User: What is the target, and where does the antibody sit on it?

Advisor: The target is a bacterial glutathione S-transferase, possibly just one domain of it. The site combines a loop carrying both charged and hydrophobic side chains, neighboring strands and a largely hydrophobic helix face.

User: Here is the target sequence: MIAPRLEDCVNDLCPITRRPVSPDALTYYKGKVVGFADRQARDTFLAAMLAFETAIQPPPEVRYSMPLKKRQKELEAA

And here is the starting antibody Fv: VH: EVQLVESGGGLVQPGGSLRLSCAASGFTFTVYFMHWVRQAPGKGLEWVASIITLFGHTSYADSVKGRFTISADTSKNTAYLQMNSLRAEDTAVYYCAREQYDGELIPGERPLGFDYWGQGTLVTVSS VL: DIQMTQSPSSLSASVGDRVTITCRASQSISSYLAWYQQKPGKAPKLLIYSASTLQSGVPSRFSGSRSGTDFTLTISSLQPEDFATYYCQQLSSTPLTFGQGTKVEIK

Predicted complex (target, then binder):
Amino acid sequence: MIAPRLEDCVNDLCPITRRPVSPDALTYYKGKVVGFADRQARDTFLAAMLAFETAIQPPPEVRYSMPLKKRQKELEAA
Amino acid sequence: EVQLVESGGGLVQPGGSLRLSCAASGFTFTVYFMHWVRQAPGKGLEWVASIITLFGHTSYADSVKGRFTISADTSKNTAYLQMNSLRAEDTAVYYCAREQYDGELIPGERPLGFDYWGQGTLVTVSS
Amino acid sequence: DIQMTQSPSSLSASVGDRVTITCRASQSISSYLAWYQQKPGKAPKLLIYSASTLQSGVPSRFSGSRSGTDFTLTISSLQPEDFATYYCQQLSSTPLTFGQGTKVEIK
């Protein structure tokens, strides 16, 4: 269990707010480090992605793609 | 096919209110940033507001903050722009636009561009 | 707020000419820039996103490039259907500002 590091972050802008990623608002998602502008944005993302993946089972556009459900379970366990 | 259809434009007096609608079809509305962009007659493009319902996030241009409210009804695949305290300088064609999402890891991970636009609805604010 | 300074404001060119339009951002926007074409009475059409990536269905004579905060749209051989107004837009931070536009007219 290694704390996520800003240098491993795959994005430089918060996907929600478009503000710069903060080292205080990182998370692992699908095996990658994803960053947010603040902890509120991170928590909003995590809650939304759980609800979204639950609602769209299976995904209409991606047929090789059941990793979203698997990754969501892994995120919840972490 | 992806379509965006704006409606609700018209003539209104200064200080009045108007609500625009953007009916979306052909895509999963909730995972895209949706935008309003306006263009005054003979002028350039001005971004007005955005919403993404997946995250419940909205943002506004300073020129409309406190007067305009962007919202959405996901059951109808429709975005709205409530415009209050209208001024003459709000006179414009209002476009609804979708920001691209390329199906990667998360929505909004990389800002791309606005790939689909409606045909616009004219708002005229005249005294 | 990030200002996008687009130049020239208009230009005249002949079919077959190489046309170059420039946008300068007032601060770093990484590669988060799009180019649009707009014809009178129509909605804008996306040409280029991420500074240099061609949108699907857009002819290969259109290209985009970046040098620092300077961004360039190039039309390698102007066609009759390319006479329009072109806009850049930064998508790095809200407000998502557009350049003032460049009107490309037939000479």

How should I read the trials?

Advisor: All structures and binding effects here are computed predictions, not measurements. Numbering is sequential along each chain. Binder residues carry HC or LC, for heavy or light chain, and all others are the target's. Each trial is built on and compared with the incumbent, the best design so far.

User: Is HC P107N with HC E109R worth pursuing for binding?

Advisor: Not for binding, which is predicted to be about unchanged, so the starting design stays. HC R109 packs against P15, which the glutamate only grazed, while HC N107 trades a faint touch on P15 for others on Y29, K32 and V34. As the pose shifts, HC I106 loses F45 and HC P111 loses R18, which LC L96 picks up. Gains and losses may cancel.

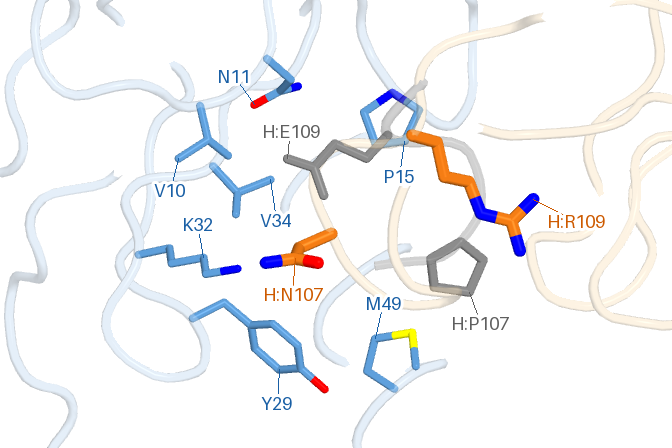
HC P107N and HC E109R near target P15, Y29 and V34, with old side chains gray, new ones orange and target residues blue. Here and below, any dashes link polar atoms that lie close in one sampled model; the text counts only contacts that most of the models share.

User: Is binding enhanced by HC F55L with HC P111Q?

Advisor: No, predicted binding is greatly diminished, and no reliable pose emerges. In the incumbent, HC F55 nestles against I16, F45 and A48, and HC P111 rests on R18. Leucine may underfill that hydrophobic patch, but either mutation could be responsible.

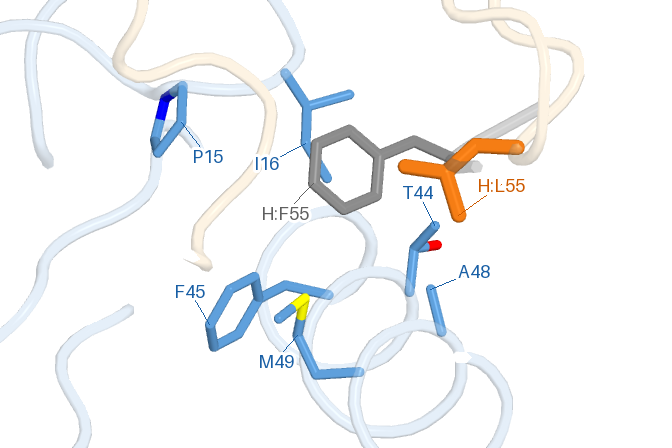
HC F55L overlaid on the incumbent's pose, near target I16, F45 and A48.

User: Tag the combination of HC L54F, LC Y32F and LC L91S as better, worse or tie.

Advisor: Worse, by prediction, with the binder's placement uncertain. HC L54 lay against F52, LC L91 brushed R18, and LC Y32 hydrogen-bonded to D12. Phenylalanine lacks tyrosine's hydroxyl, a plausible cost, though the mutations cannot be separated.

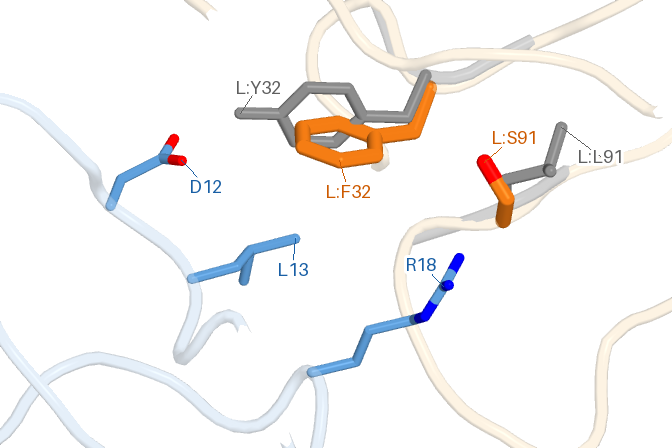
LC Y32F and LC L91S overlaid on the incumbent's pose, near target D12, L13 and R18.

User: If HC E99H went in, would the complex be more or less stable?

Advisor: Far less stable in the model, which finds no dependable pose. HC E99 forms a salt bridge with R18. Histidine offers no negative charge, so the arginine probably loses an important partner.

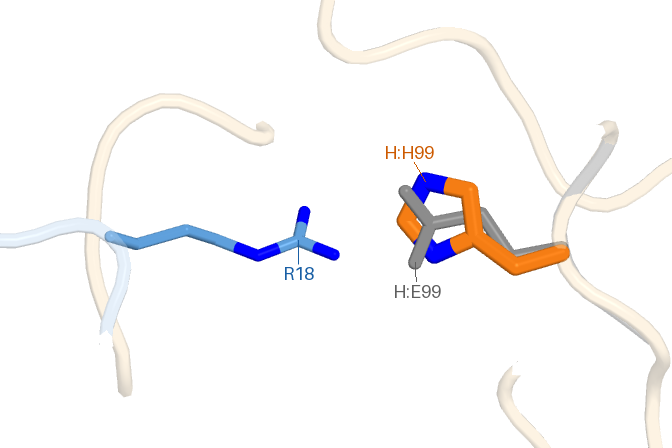
HC E99H overlaid on the incumbent's pose, beside target R18.

User: How do HC F33W, LC S31N and LC L91H together alter the interaction?

Advisor: The predicted interaction is enhanced, and this becomes the incumbent. HC F33 and LC L91 only skimmed the target loop. Now HC W33 packs on I16 and hydrogen-bonds to the P15 backbone, and LC H91 makes a backbone-mediated hydrogen bond with R18. The pose shifts, bringing HC L105 against K32, while LC position 31 still has no steady contact. The credit belongs to the group.

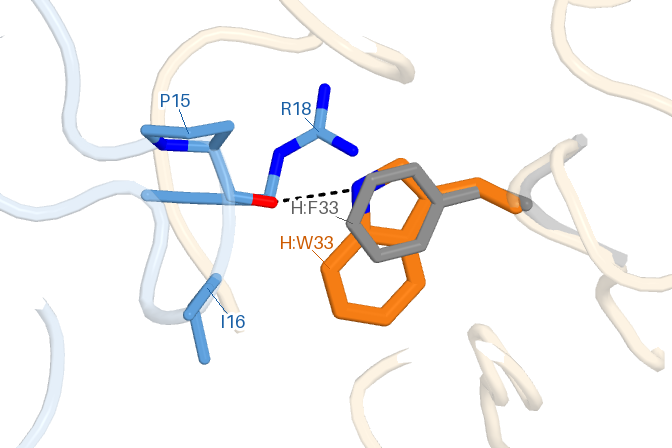
HC F33W near target P15, I16 and R18, with the old binder overlaid on the new pose.

User: Would LC Y32L hurt the binder's grip?

Advisor: Yes, it is expected to weaken binding. The tyrosine hydrogen-bonds to D12 and lies against D12 and L13, whereas leucine just brushes L13. This spot seems to need both the ring's reach and its polar tip.

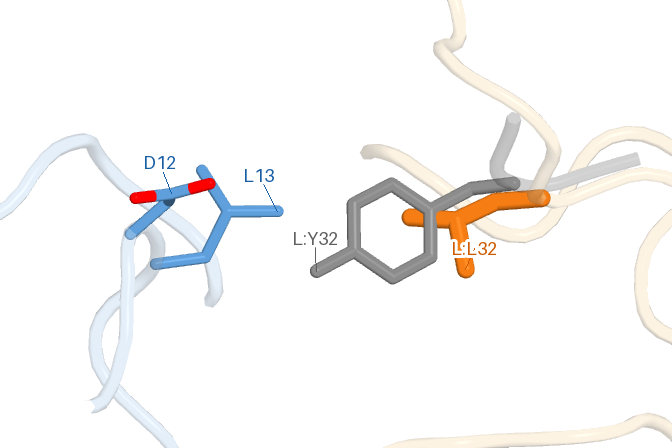
LC Y32L beside target D12 and L13.

User: Is HC F27W with HC I106L worth pursuing?

Advisor: No, it is predicted to bind worse. HC W27 reaches E76, where phenylalanine had no steady contact. HC L106 keeps Y29, V34 and F45 but swaps P15 for N11. Isoleucine's branching may fit better, but the contacts don't clearly explain the decline.

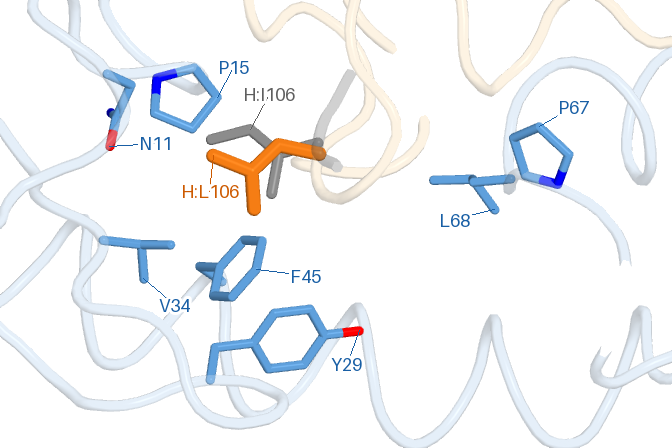
HC I106L among target N11, P15, Y29, V34 and F45.

User: Does HC Y32D enhance binding?

Advisor: No, modelled binding is diminished. Neither side chain steadily touches the target, but the pose shifts and neighboring HC W33 loses its hydrogen bond to P15. The tyrosine may help hold CDR-H1 in shape.

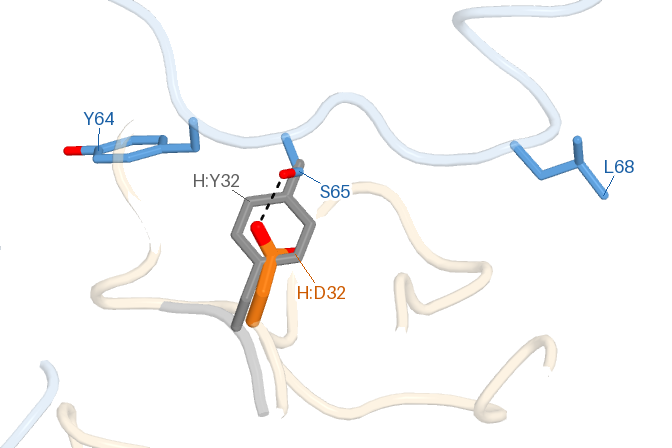
HC Y32D with target Y64, S65 and L68.

User: Better, worse or tie for HC E99D with HC L105A?

Advisor: Far worse, the prediction says, and without a trustworthy pose. Aspartate keeps the charge but may be too short to bridge to R18. Alanine removes most of the side chain that covered Y29, K30 and K32. Either could be costly.

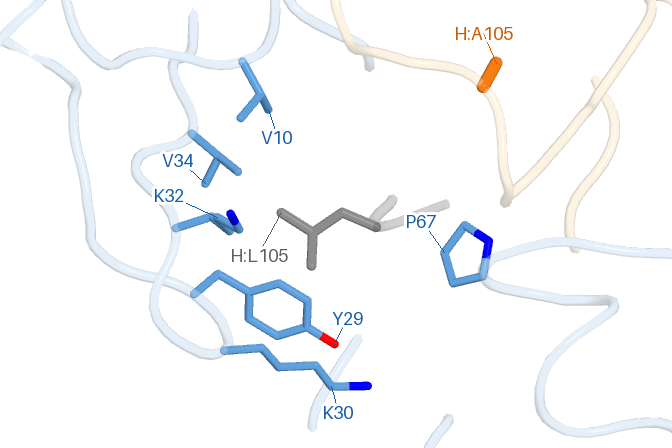
HC L105A overlaid on the incumbent's pose, near target Y29, K30 and K32.

User: Would HC I106R make the complex more or less stable?

Advisor: Much less stable as computed, with no convincing pose. The isoleucine sits among P15, Y29, V34 and F45, a largely nonpolar pocket that probably cannot accommodate a long, charged side chain.

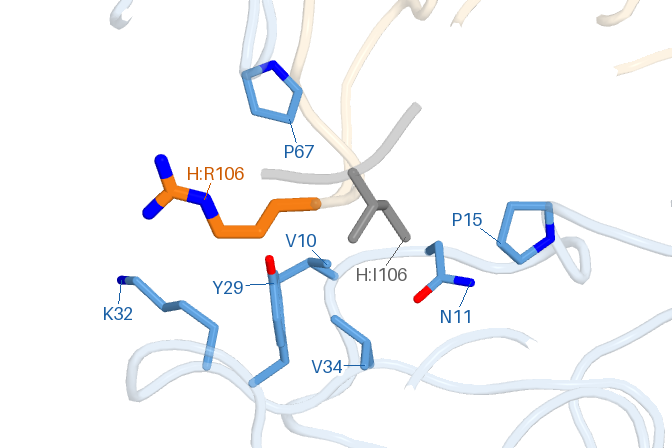
HC I106R overlaid on the incumbent's pose, near target P15, Y29 and V34.

User: State how HC L105F with LC S93K alters the interaction.

Advisor: The predicted interaction is sharply diminished, and the pose is unresolved. Phenylalanine may crowd the spot where HC L105 met Y29, K30 and K32. LC S93 grazed R18, so lysine could also bring like charges together.

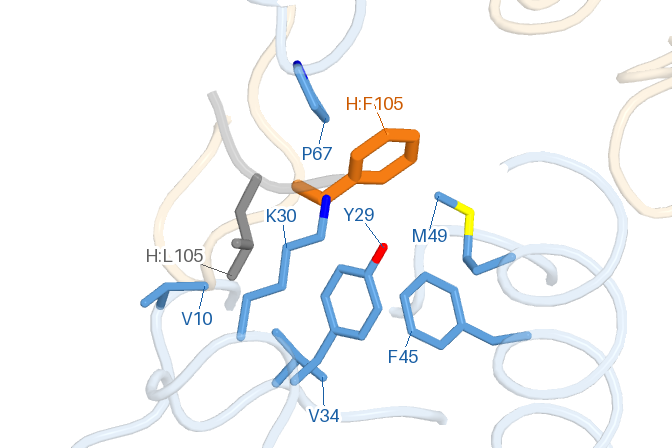
HC L105F overlaid on the incumbent's pose, near target Y29 and K30.

User: Would HC G26P hurt the grip?

Advisor: Yes, weaker binding is predicted. Neither residue has steady target contact, so the interface offers no explanation. Proline may restrict a backbone that needs glycine's flexibility.

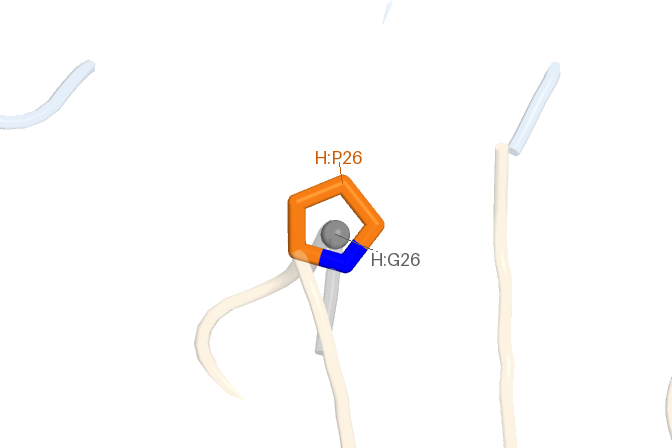
HC G26P, with the old binder overlaid on the new pose and no target residue close enough to draw.

User: Is LC T94Q worth pursuing?

Advisor: No, it is expected to bind worse. Threonine lightly touches T17 and R18, glutamine only T17. The pose shifts, and LC H91 loses its hydrogen bond with R18. HC G108 gains one through the backbone, apparently without compensating.

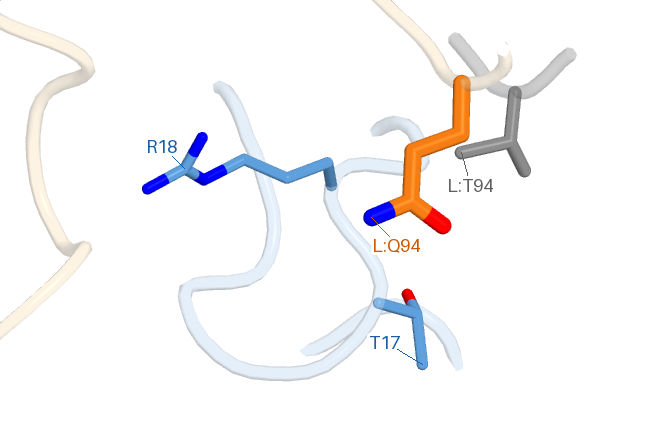
LC T94Q beside target T17 and R18.

User: Is binding enhanced by HC H57Y with LC T94F?

Advisor: Yes, predicted binding is enhanced, giving a new incumbent. HC Y57 still packs on I16 and T17, though histidine's hydrogen bond to the I16 backbone is gone. LC F94 turns a glancing touch into real packing on T17 and R18. Broad rings plausibly cover this loop well, but neither mutation is tried alone.

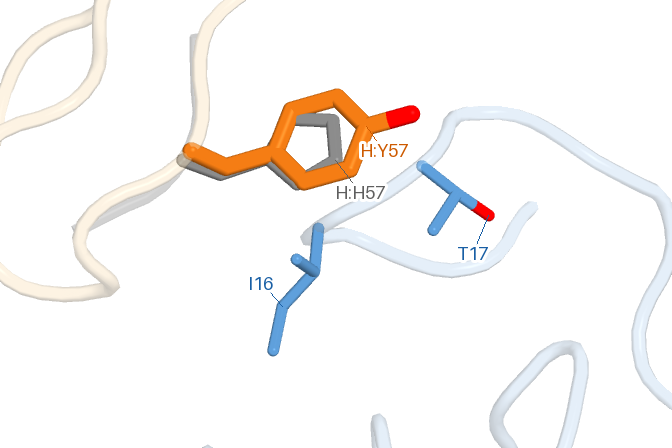
HC H57Y beside target I16 and T17.

User: Tag HC F27G, HC V31P and HC Y57L together: better, worse or tie?

Advisor: Far worse in the prediction. HC P31 loses valine's contact with F52, HC L57 keeps I16 but not T17, and LC F94 also slips off T17. HC position 27 has no steady contact either way, though glycine might loosen its loop. No single cause can be isolated.

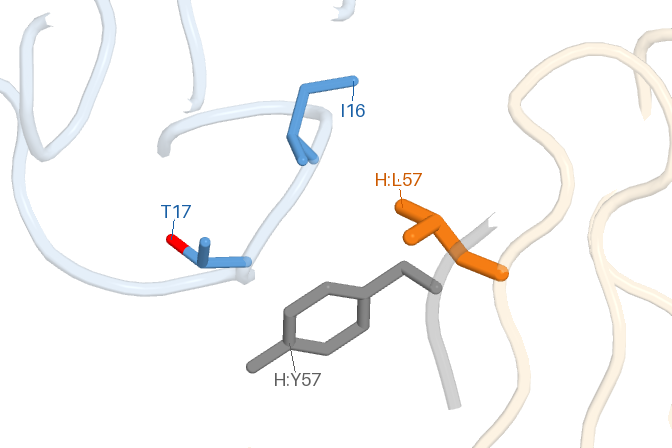
HC Y57L beside target I16 and T17.

User: With HC W33F, would the complex be more or less stable?

Advisor: More stable, as modelled, so this return to the starting residue joins the incumbent. By now the tryptophan packs on I16 without its earlier hydrogen bond, and phenylalanine meets R18 instead in a shifted pose. The smaller ring may fit the remodelled interface better, so the earlier group's gain need not have come from tryptophan.

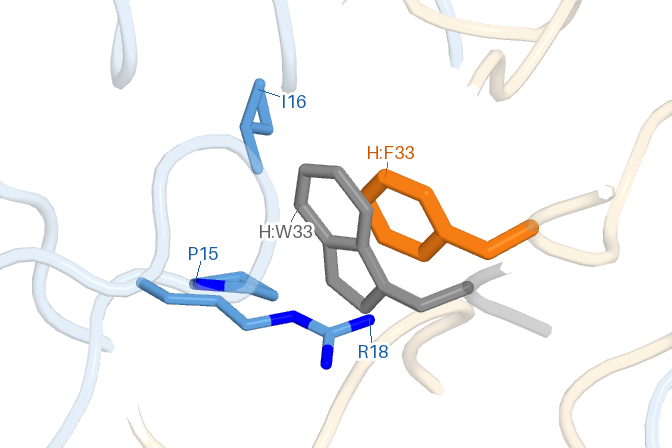
HC W33F near target P15, I16 and R18.

User: What do HC P107R, HC P111A and LC S92Q do to the interaction?

Advisor: They greatly diminish it in the prediction, and the binder adopts a different pose. The prolines rested on M49 and R18, respectively, and their replacements hold no steady contact. LC Q92 meets P20, whereas serine skimmed L13 and R18. Losing both prolines may unsettle CDR-H3, though the glutamine could contribute.

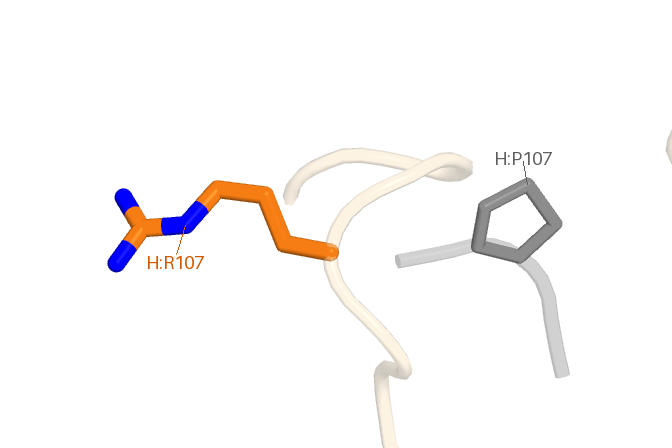
HC P107R, with the old binder overlaid on the new pose and no target residue close enough to draw.

User: Would HC E109L hurt the grip?

Advisor: No, it is predicted to improve it, and it becomes the incumbent. Glutamate only grazed V10, N11 and P15, while leucine packs against N11. In the shifted pose, HC I106 gains Y29 but loses P15 and V34, and HC F33 leaves R18. An uncharged side chain may be easier to bury here than an unpaired acid.

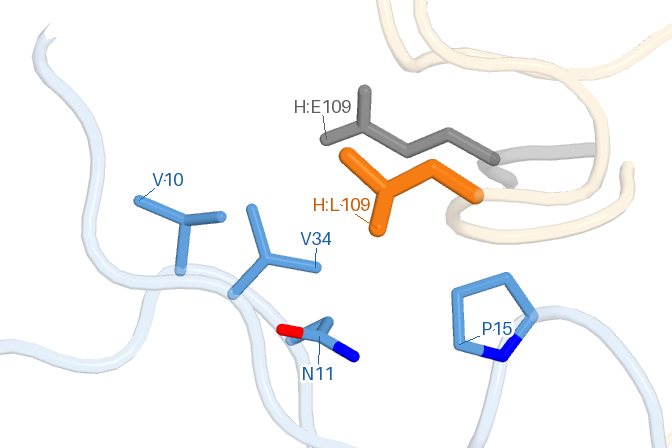
HC E109L near target V10, N11 and P15.

User: Which design is best overall?

Advisor: That last incumbent, which carries HC H57Y, HC E109L, LC S31N, LC L91H and LC T94F. It is predicted to bind far better than the start, with a confidently modelled interface.

Its sequence is: VH: EVQLVESGGGLVQPGGSLRLSCAASGFTFTVYFMHWVRQAPGKGLEWVASIITLFGYTSYADSVKGRFTISADTSKNTAYLQMNSLRAEDTAVYYCAREQYDGELIPGLRPLGFDYWGQGTLVTVSS VL: DIQMTQSPSSLSASVGDRVTITCRASQSISNYLAWYQQKPGKAPKLLIYSASTLQSGVPSRFSGSRSGTDFTLTISSLQPEDFATYYCQQHSSFPLTFGQGTKVEIK

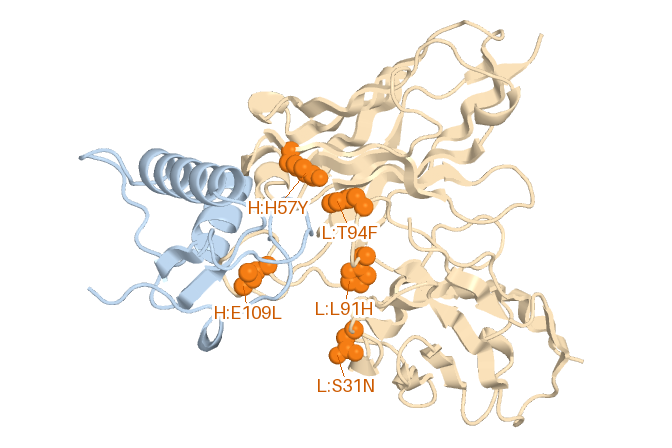
The final complex, with the target pale blue, the binder pale orange and side chains that differ from the start as orange spheres.

User: So what does this target want from a binder?

Advisor: The predictions favor a firm hold on the target loop. R18 pairs with glutamate at HC 99, flanked by HC P111, LC H91 and LC F94. D12 and L13 suit tyrosine at LC 32, I16 and T17 suit aromatic cover from HC F33, HC Y57 and LC F94, and N11 suits leucine at HC 109.

Beyond the loop, they favor well-fitted hydrophobic side chains: HC I106 on Y29 and F45, HC F55 and HC P107 on the helix around M49, and HC V31 and HC L54 on F52. HC E104 adds a salt bridge with K32, untested by mutation.

They argue against removing the charge at HC 99, burying one at HC 106, or giving up the LC 32 tyrosine. Resizing HC L105 and replacing HC P111 also look risky, though both occur only in combinations. Even without steady target contact, HC G26 and HC Y32 appear best left alone.